User: Which surface of this Dyadobacter 3-hydroxyacyl-ACP dehydratase does the minibinder cover?

Target: MPQNDIFTIIGIDSTADTIASEVRINAEHHLFEGHFPGTPVTPGVIQLQMVKTVLEQHLQKELQLKSVRTCKFLEVLNPNVTPVIRLNIKYKIQEVIEVTASGVFEGTTFFKAQATYQ

Starting binder: QRTITYKFQLDKNFKVDIKLTEVETEDGPEFRGFFRWYDKKGNLSGILPARMSPKTKGIIDFVQ

The predicted pose of the binder on its target:
């Protein structure tokens, strides 16, 4: 059952080259018991996974992370404080898929990334 | 020497391996190492330097 999923996609809204998606983080996921007791922190690799999962669902295609050009985690993403995050993903399909993404909620930017997928 | 290891199978073609080793710095100890990710065949797809310290607010950050 999906109760073991660390996050779920609530919805996806897209235009020609841009995706906006809300993602709900499962604050009860056992990962947060050890990361970190008393203060859950969403790992950066999970935030990258959110981008990949949303992009795969939008494109209906399995993707492989090829490279990360920049990736910055600007604020701690505590799912007890911020259980829903909005992903903004801009992409361009060339020989690889070039992606610029961010995760935000109510004026706070939690991460920014530039990566390529294939 | 202290080490931190994280291994995640995030989906079929995003398996990650993060290994950090404690290093003394001017501002105190921090953990430095590498973030590696693999494809579904188990081949290494990429590698980035990584660190975790008070400056990264306890988050494992990918150093460019």
């Amino acid at each position: 059952m999906p109760q073991n999923d660390i996050f779920t996609i609530i919805g996806i809204d897209s235009t020609a080259d841009t995706i906006a998606s809300e993602v709900r983080i499962n604050a009860e996921h056992h990962l947060f018991e050890g990361h970190f007791p008393g203060t859950p922190v969403t790992p950066g690799v999970i935030q990258l996974q959110m981008v990949k999962t949303v992009l795969e669902q939008h494109l209906q295609k399995e993707l492989q992370l090829k490279s990360v050009r920049t990736c910055k985690f600007l604020e701690v993403l505590n799912p007890n404080v911020t259980p829903v995050i909005r992903l903004n993903i801009k992409y361009k399909i060339q020989e690889v898929i070039e992606v610029t993404a961010s995760g935000v909620f109510e004026g706070t930017t939690f991460f920014k990334a530039q990566a390529t997928y294939q | 020497q202290r080490t931190i290891t994280y291994k995640f199978q995030l989906d079929k073609n995003f398996k990650v391996d993060i290994k950090l080793t404690e290093v003394e710095t001017e501002d105190g100890p921090e953990f430095r190492g590498f973030f590696r990710w693999y494809d579904k065949k188990g081949n290494l797809s990429g590698i980035l330097p990584a660190r975790m310290s008070p400056k990264t607010k306890g988050i494992i950050d990918f150093v460019q």

Reply: It covers the target's helix around Val45 to Lys52 and the strands from Gln64 to Phe73, with nearby loops. All structures and binding effects here are computed predictions, not measurements.

User: What happens with phenylalanine in place of Leu10 and arginine in place of Phe14 in the binder?

Reply: This variant is expected to be a far weaker binder, with no reliable pose. Leu10 rests on the target's Val45 and Gln49, and Phe14 on its Gln49, Lys52 and Leu65. Extra bulk, or a positive charge beside Lys52, could be responsible.

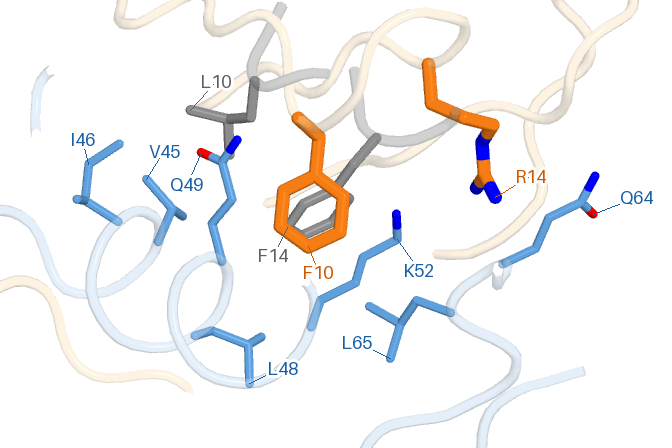
Phe10 and Arg14 near the target's Val45, Gln49 and Lys52, with old side chains gray, new ones orange and target residues blue. Each close-up shows one of several predicted models, with close polar atoms joined by dashes; the text follows the consensus of the predictions, so the two can differ.

User: And glutamine in place of Asp11, with histidine in place of Asn13?

Reply: The pair is predicted to impair binding severely, leaving the placement uncertain. Asp11 forms a salt bridge with the target's Lys52, which neutral glutamine cannot replace. Asn13 hydrogen-bonds to that lysine and the target's Leu63 backbone, where a ring may fit poorly.

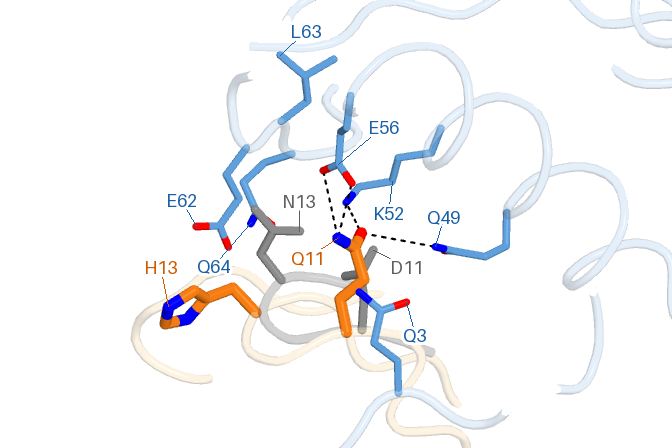
Gln11 and His13 near the target's Gln49, Lys52 and Leu63.

User: What about leucine in place of Lys12 and isoleucine in place of Phe14?

Reply: A much weaker binder is expected, without a dependable pose. Lys12 only grazes the target's Glu62, so losing Phe14's broad aromatic packing is the likelier cause.

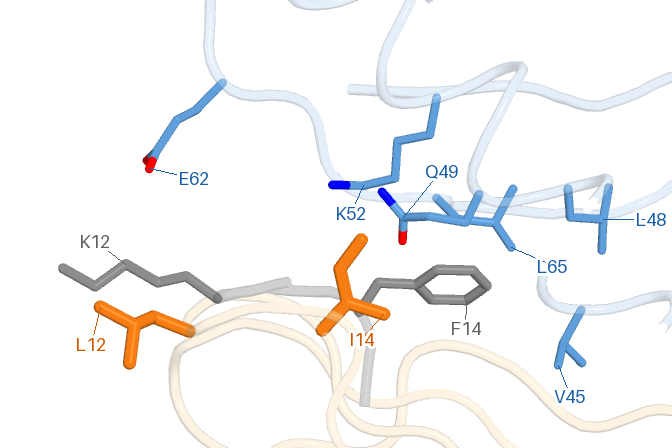
Leu12 and Ile14 overlaid on the earlier pose, near the target's Lys52, Glu62 and Leu65.

User: Tyrosine in place of Phe8, and methionine in place of Ile59?

Reply: These are predicted to improve binding, and the variant becomes the baseline. The ring at position 8 keeps the target's Val45 and trades its Leu31 for Pro43. Flexible Met59 retains the target's Phe73 and Val76 and adds Glu75. Either substitution could supply the gain.

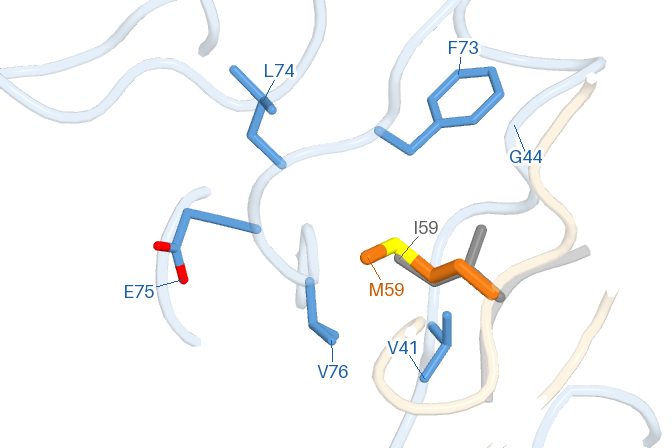
Met59 beside the target's Phe73, Glu75 and Val76.

User: How about alanine in place of Asp39 and phenylalanine in place of Lys57?

Reply: Predicted binding is about the same, so the baseline stays. Position 39 hardly meets the target either way. Phe57 gives up a salt bridge to the target's Glu75 but lies against its Phe36, perhaps an even exchange.

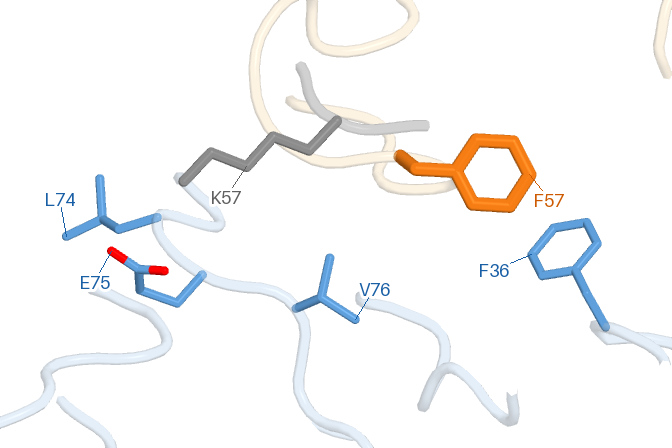
Phe57 with the target's Phe36 and Glu75.

User: And proline in place of Lys57 alone?

Reply: Binding is expected to be largely unchanged. Proline also swaps the salt bridge for the target's Phe36, suggesting this binder loop can do without the charge.

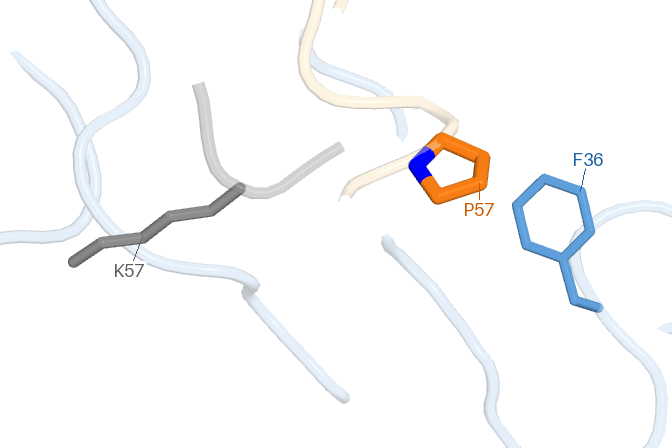
Pro57 by the target's Phe36, with the old binder overlaid on the new pose.

User: What does arginine in place of Lys12 do?

Reply: It is predicted to leave binding much as it is, and is not kept. Arginine turns a glancing contact with the target's Glu62 into a salt bridge, but water may compete for such a pairing.

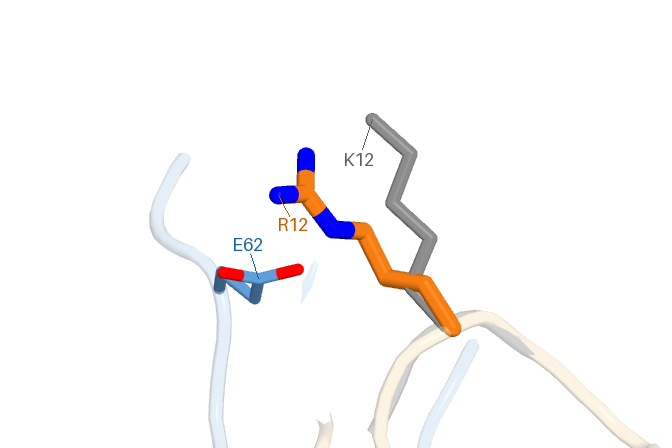
Arg12 beside the target's Glu62.

User: Phenylalanine in place of Tyr8, with serine in place of Phe35?

Reply: Together they are predicted to impair binding greatly, and no trustworthy pose emerges. Tyr8 covers the target's Pro43 and Val45, but the starting binder docks with Phe8, so suspicion falls on serine. Phe35 only brushes the target's Val45 and Leu48, yet may support the binder's sheet.

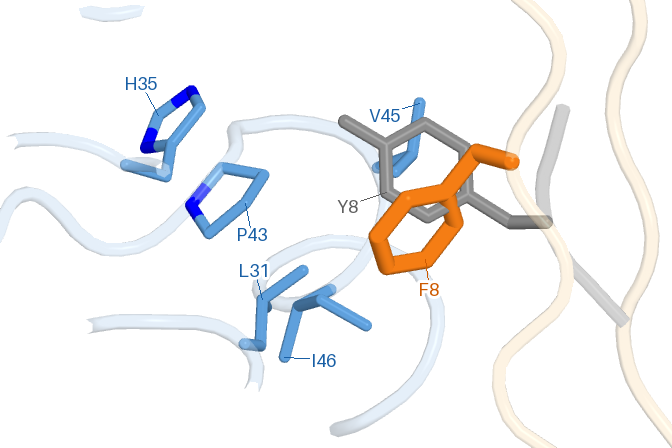
Phe8 near the target's Leu31, Pro43 and Val45.

User: Next, threonine in place of Asp11 and glutamate in place of Leu48?

Reply: Expect a far weaker binder, with no settled pose. Threonine cannot keep the salt bridge to the target's Lys52, and glutamate puts charge where leucine meets the target's nonpolar Val68. Both could hurt.

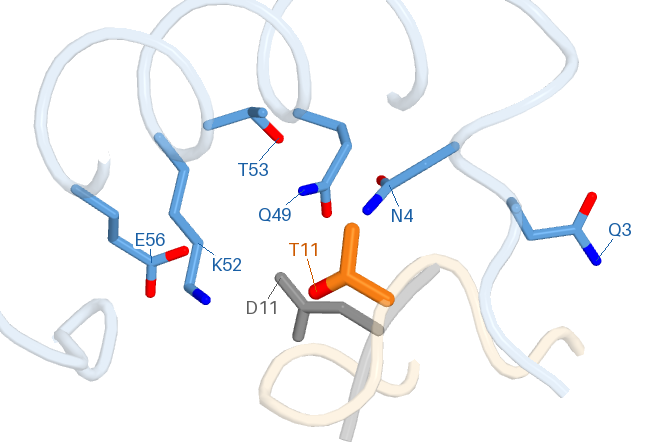
Thr11 overlaid on the earlier pose, near the target's Gln49, Lys52 and Glu56.

User: What about arginine in place of Trp37 and glutamate in place of Gln64?

Reply: This is also expected to be a much weaker binder, its position unresolved. Trp37 lies across the target's Leu65, Ser67 and Val68 and hydrogen-bonds to the Leu65 backbone, a combination arginine probably cannot match. The binder's Gln64 bonds to the target's Arg69 backbone, so its replacement may contribute.

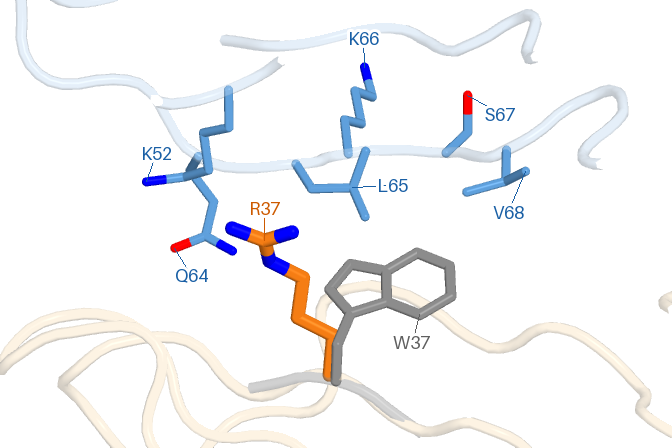
Arg37 overlaid on the earlier pose, near the target's Leu65, Ser67 and Val68.

User: Threonine in place of Leu10, and glycine in place of Ser45?

Reply: The substitutions are predicted to impair binding sharply. Thr10 gains a hydrogen bond to the target's Gln49 but loses leucine's nonpolar contact with its Val45. Binder position 45 has little contact either way, though glycine may loosen its strand.

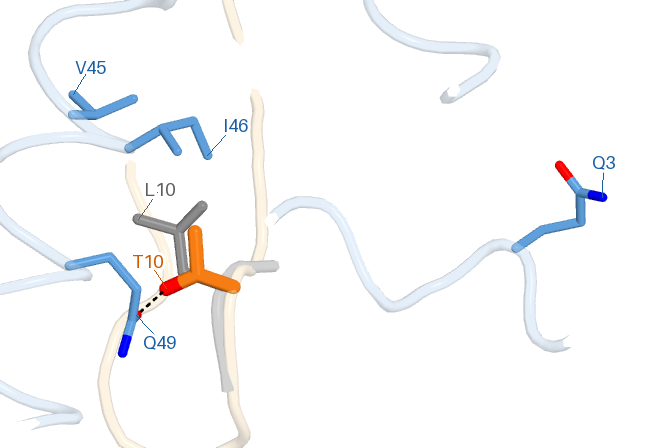
Thr10 near the target's Val45 and Gln49.

User: And arginine in place of Ser45, with threonine in place of Val63?

Reply: This variant is expected to be a stronger binder and becomes the baseline. Where serine barely reaches, the long arginine lies along the target's Gln64 and hydrogen-bonds to its Gln118. Thr63 meets the target's Thr70 and Lys72, where valine has no stable contact. Their contributions cannot be separated.

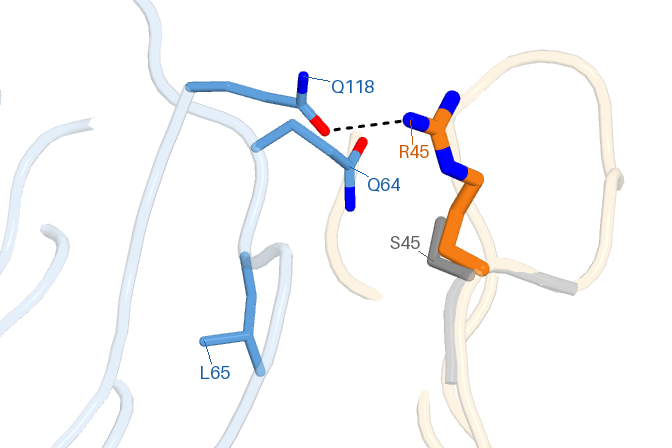
Arg45 with the target's Gln64 and Gln118.

User: How do phenylalanine in place of Leu48 and alanine in place of Lys57 fare?

Reply: They are predicted to impair binding heavily. Phe48 adds the target's Arg69 to its Val68 contact, while Ala57 loses the bonds to the target's Leu74 and Glu75. Since other replacements of Lys57 are tolerated, crowding by the ring seems likelier.

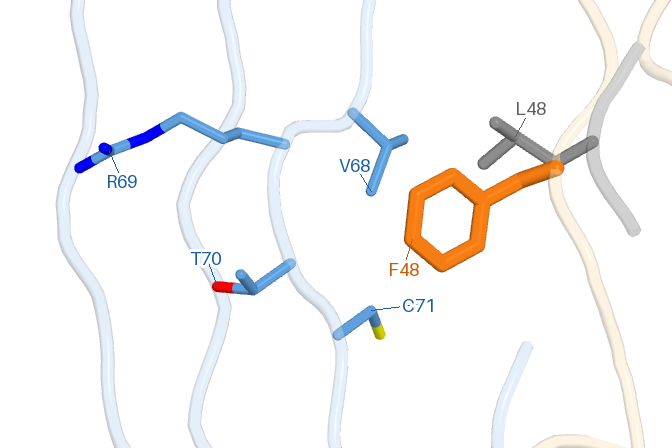
Phe48 near the target's Val68 and Arg69.

User: What about valine in place of Leu48?

Reply: Valine is predicted to improve binding and joins the baseline. It touches the target's Val68 less, but the binder's Trp37, Phe35 and Val16 gain packing on the target's Val68, Leu48 and Val45, respectively. A smaller side chain may let them settle closer.

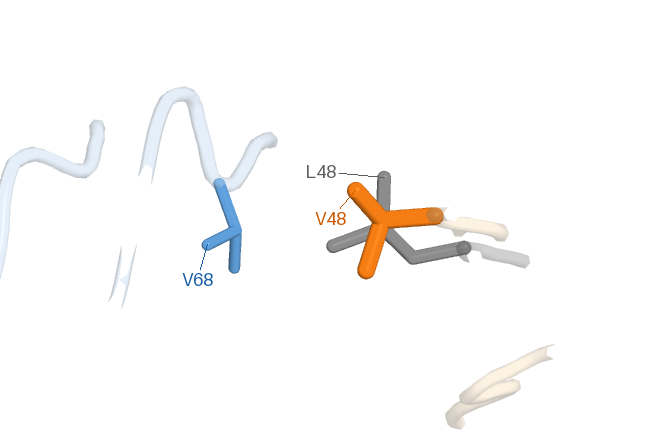
Val48 beside the target's Val68.

User: Isoleucine in place of Leu10, and isoleucine in place of Asp61?

Reply: The result is expected to be a far weaker binder. Ile10 keeps leucine's contacts and adds the target's Ile46, so its contacts offer no explanation. Ile61 loses aspartate's hydrogen bond to the target's Phe73 backbone and removes a negative charge beside its Lys72, plausibly a costly change.

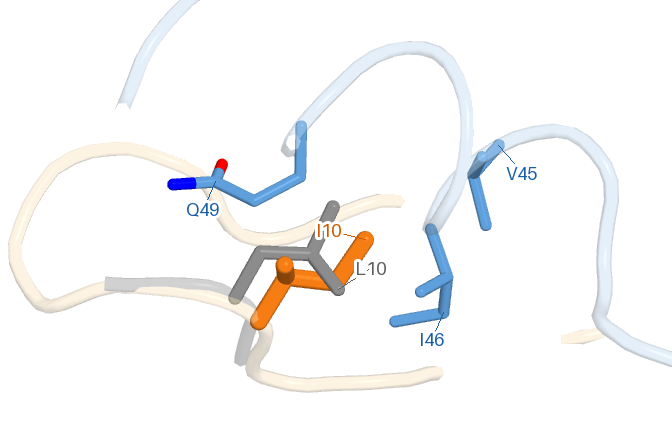
Ile10 near the target's Val45, Ile46 and Gln49.

User: And glutamate in place of Asp39?

Reply: No real change in binding is predicted, and the baseline stands. Aspartate skims the target's Gln64 and glutamate makes no lasting contact, consistent with a peripheral position.

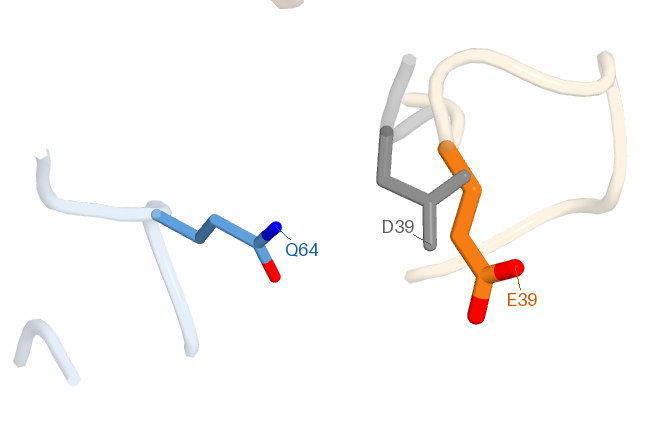
Glu39 near the target's Gln64.

User: What about valine in place of Tyr8, with isoleucine in place of Asp61?

Reply: This pair is predicted to impair binding. Small Val8 loses the target's Pro43 and scarcely reaches its Val45. Ile61 trades the target's Lys72 and Phe73 for packing and a backbone hydrogen bond with Cys71. Either change may be responsible.

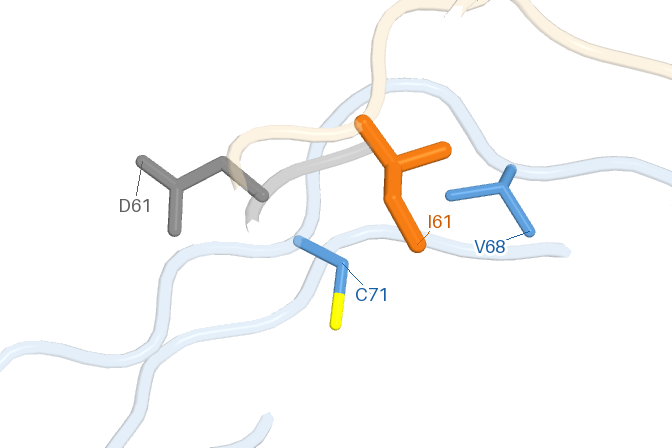
Ile61 near the target's Val68 and Cys71, with the old binder overlaid on the new pose.

User: Which design comes out best, and what does this target want?

Reply: The baseline carrying Tyr8, Arg45, Val48, Met59 and Thr63 is expected to be a far stronger binder than the start, with a confidently modeled interface.

Final binder: QRTITYKYQLDKNFKVDIKLTEVETEDGPEFRGFFRWYDKKGNLRGIVPARMSPKTKGMIDFTQ

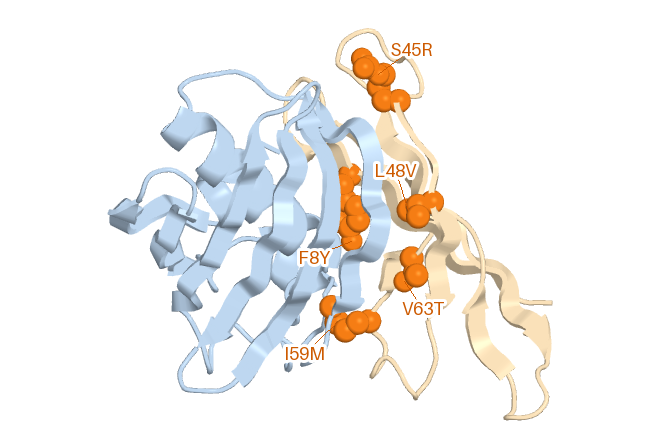
The final complex, with the target pale blue, the binder pale orange and side chains that differ from the start as orange spheres.

The predictions favor nonpolar cover around the target's Val45 and Leu65, from the binder's Tyr8, Leu10, Phe14, Phe35 and Trp37, with Asp11 and Asn13 engaging the target's Lys52. Along the target's strands, they favor the binder's long, polar Arg45 reaching Gln118 and its compact Val48 beside Val68. The binder's Met59 and Phe62 cover the target's Phe73, Asp61 bonds to its backbone, and the binder's Phe62 and Gln64 pair with the target's Cys71 and Arg69 backbones.

Binder positions 12, 39 and 57 appear tolerant. The predictions discourage replacing the interface aromatics with small or charged residues, removing the charge at 11 or 61, and putting bulk or charge at 48, though these cautions all come from paired substitutions.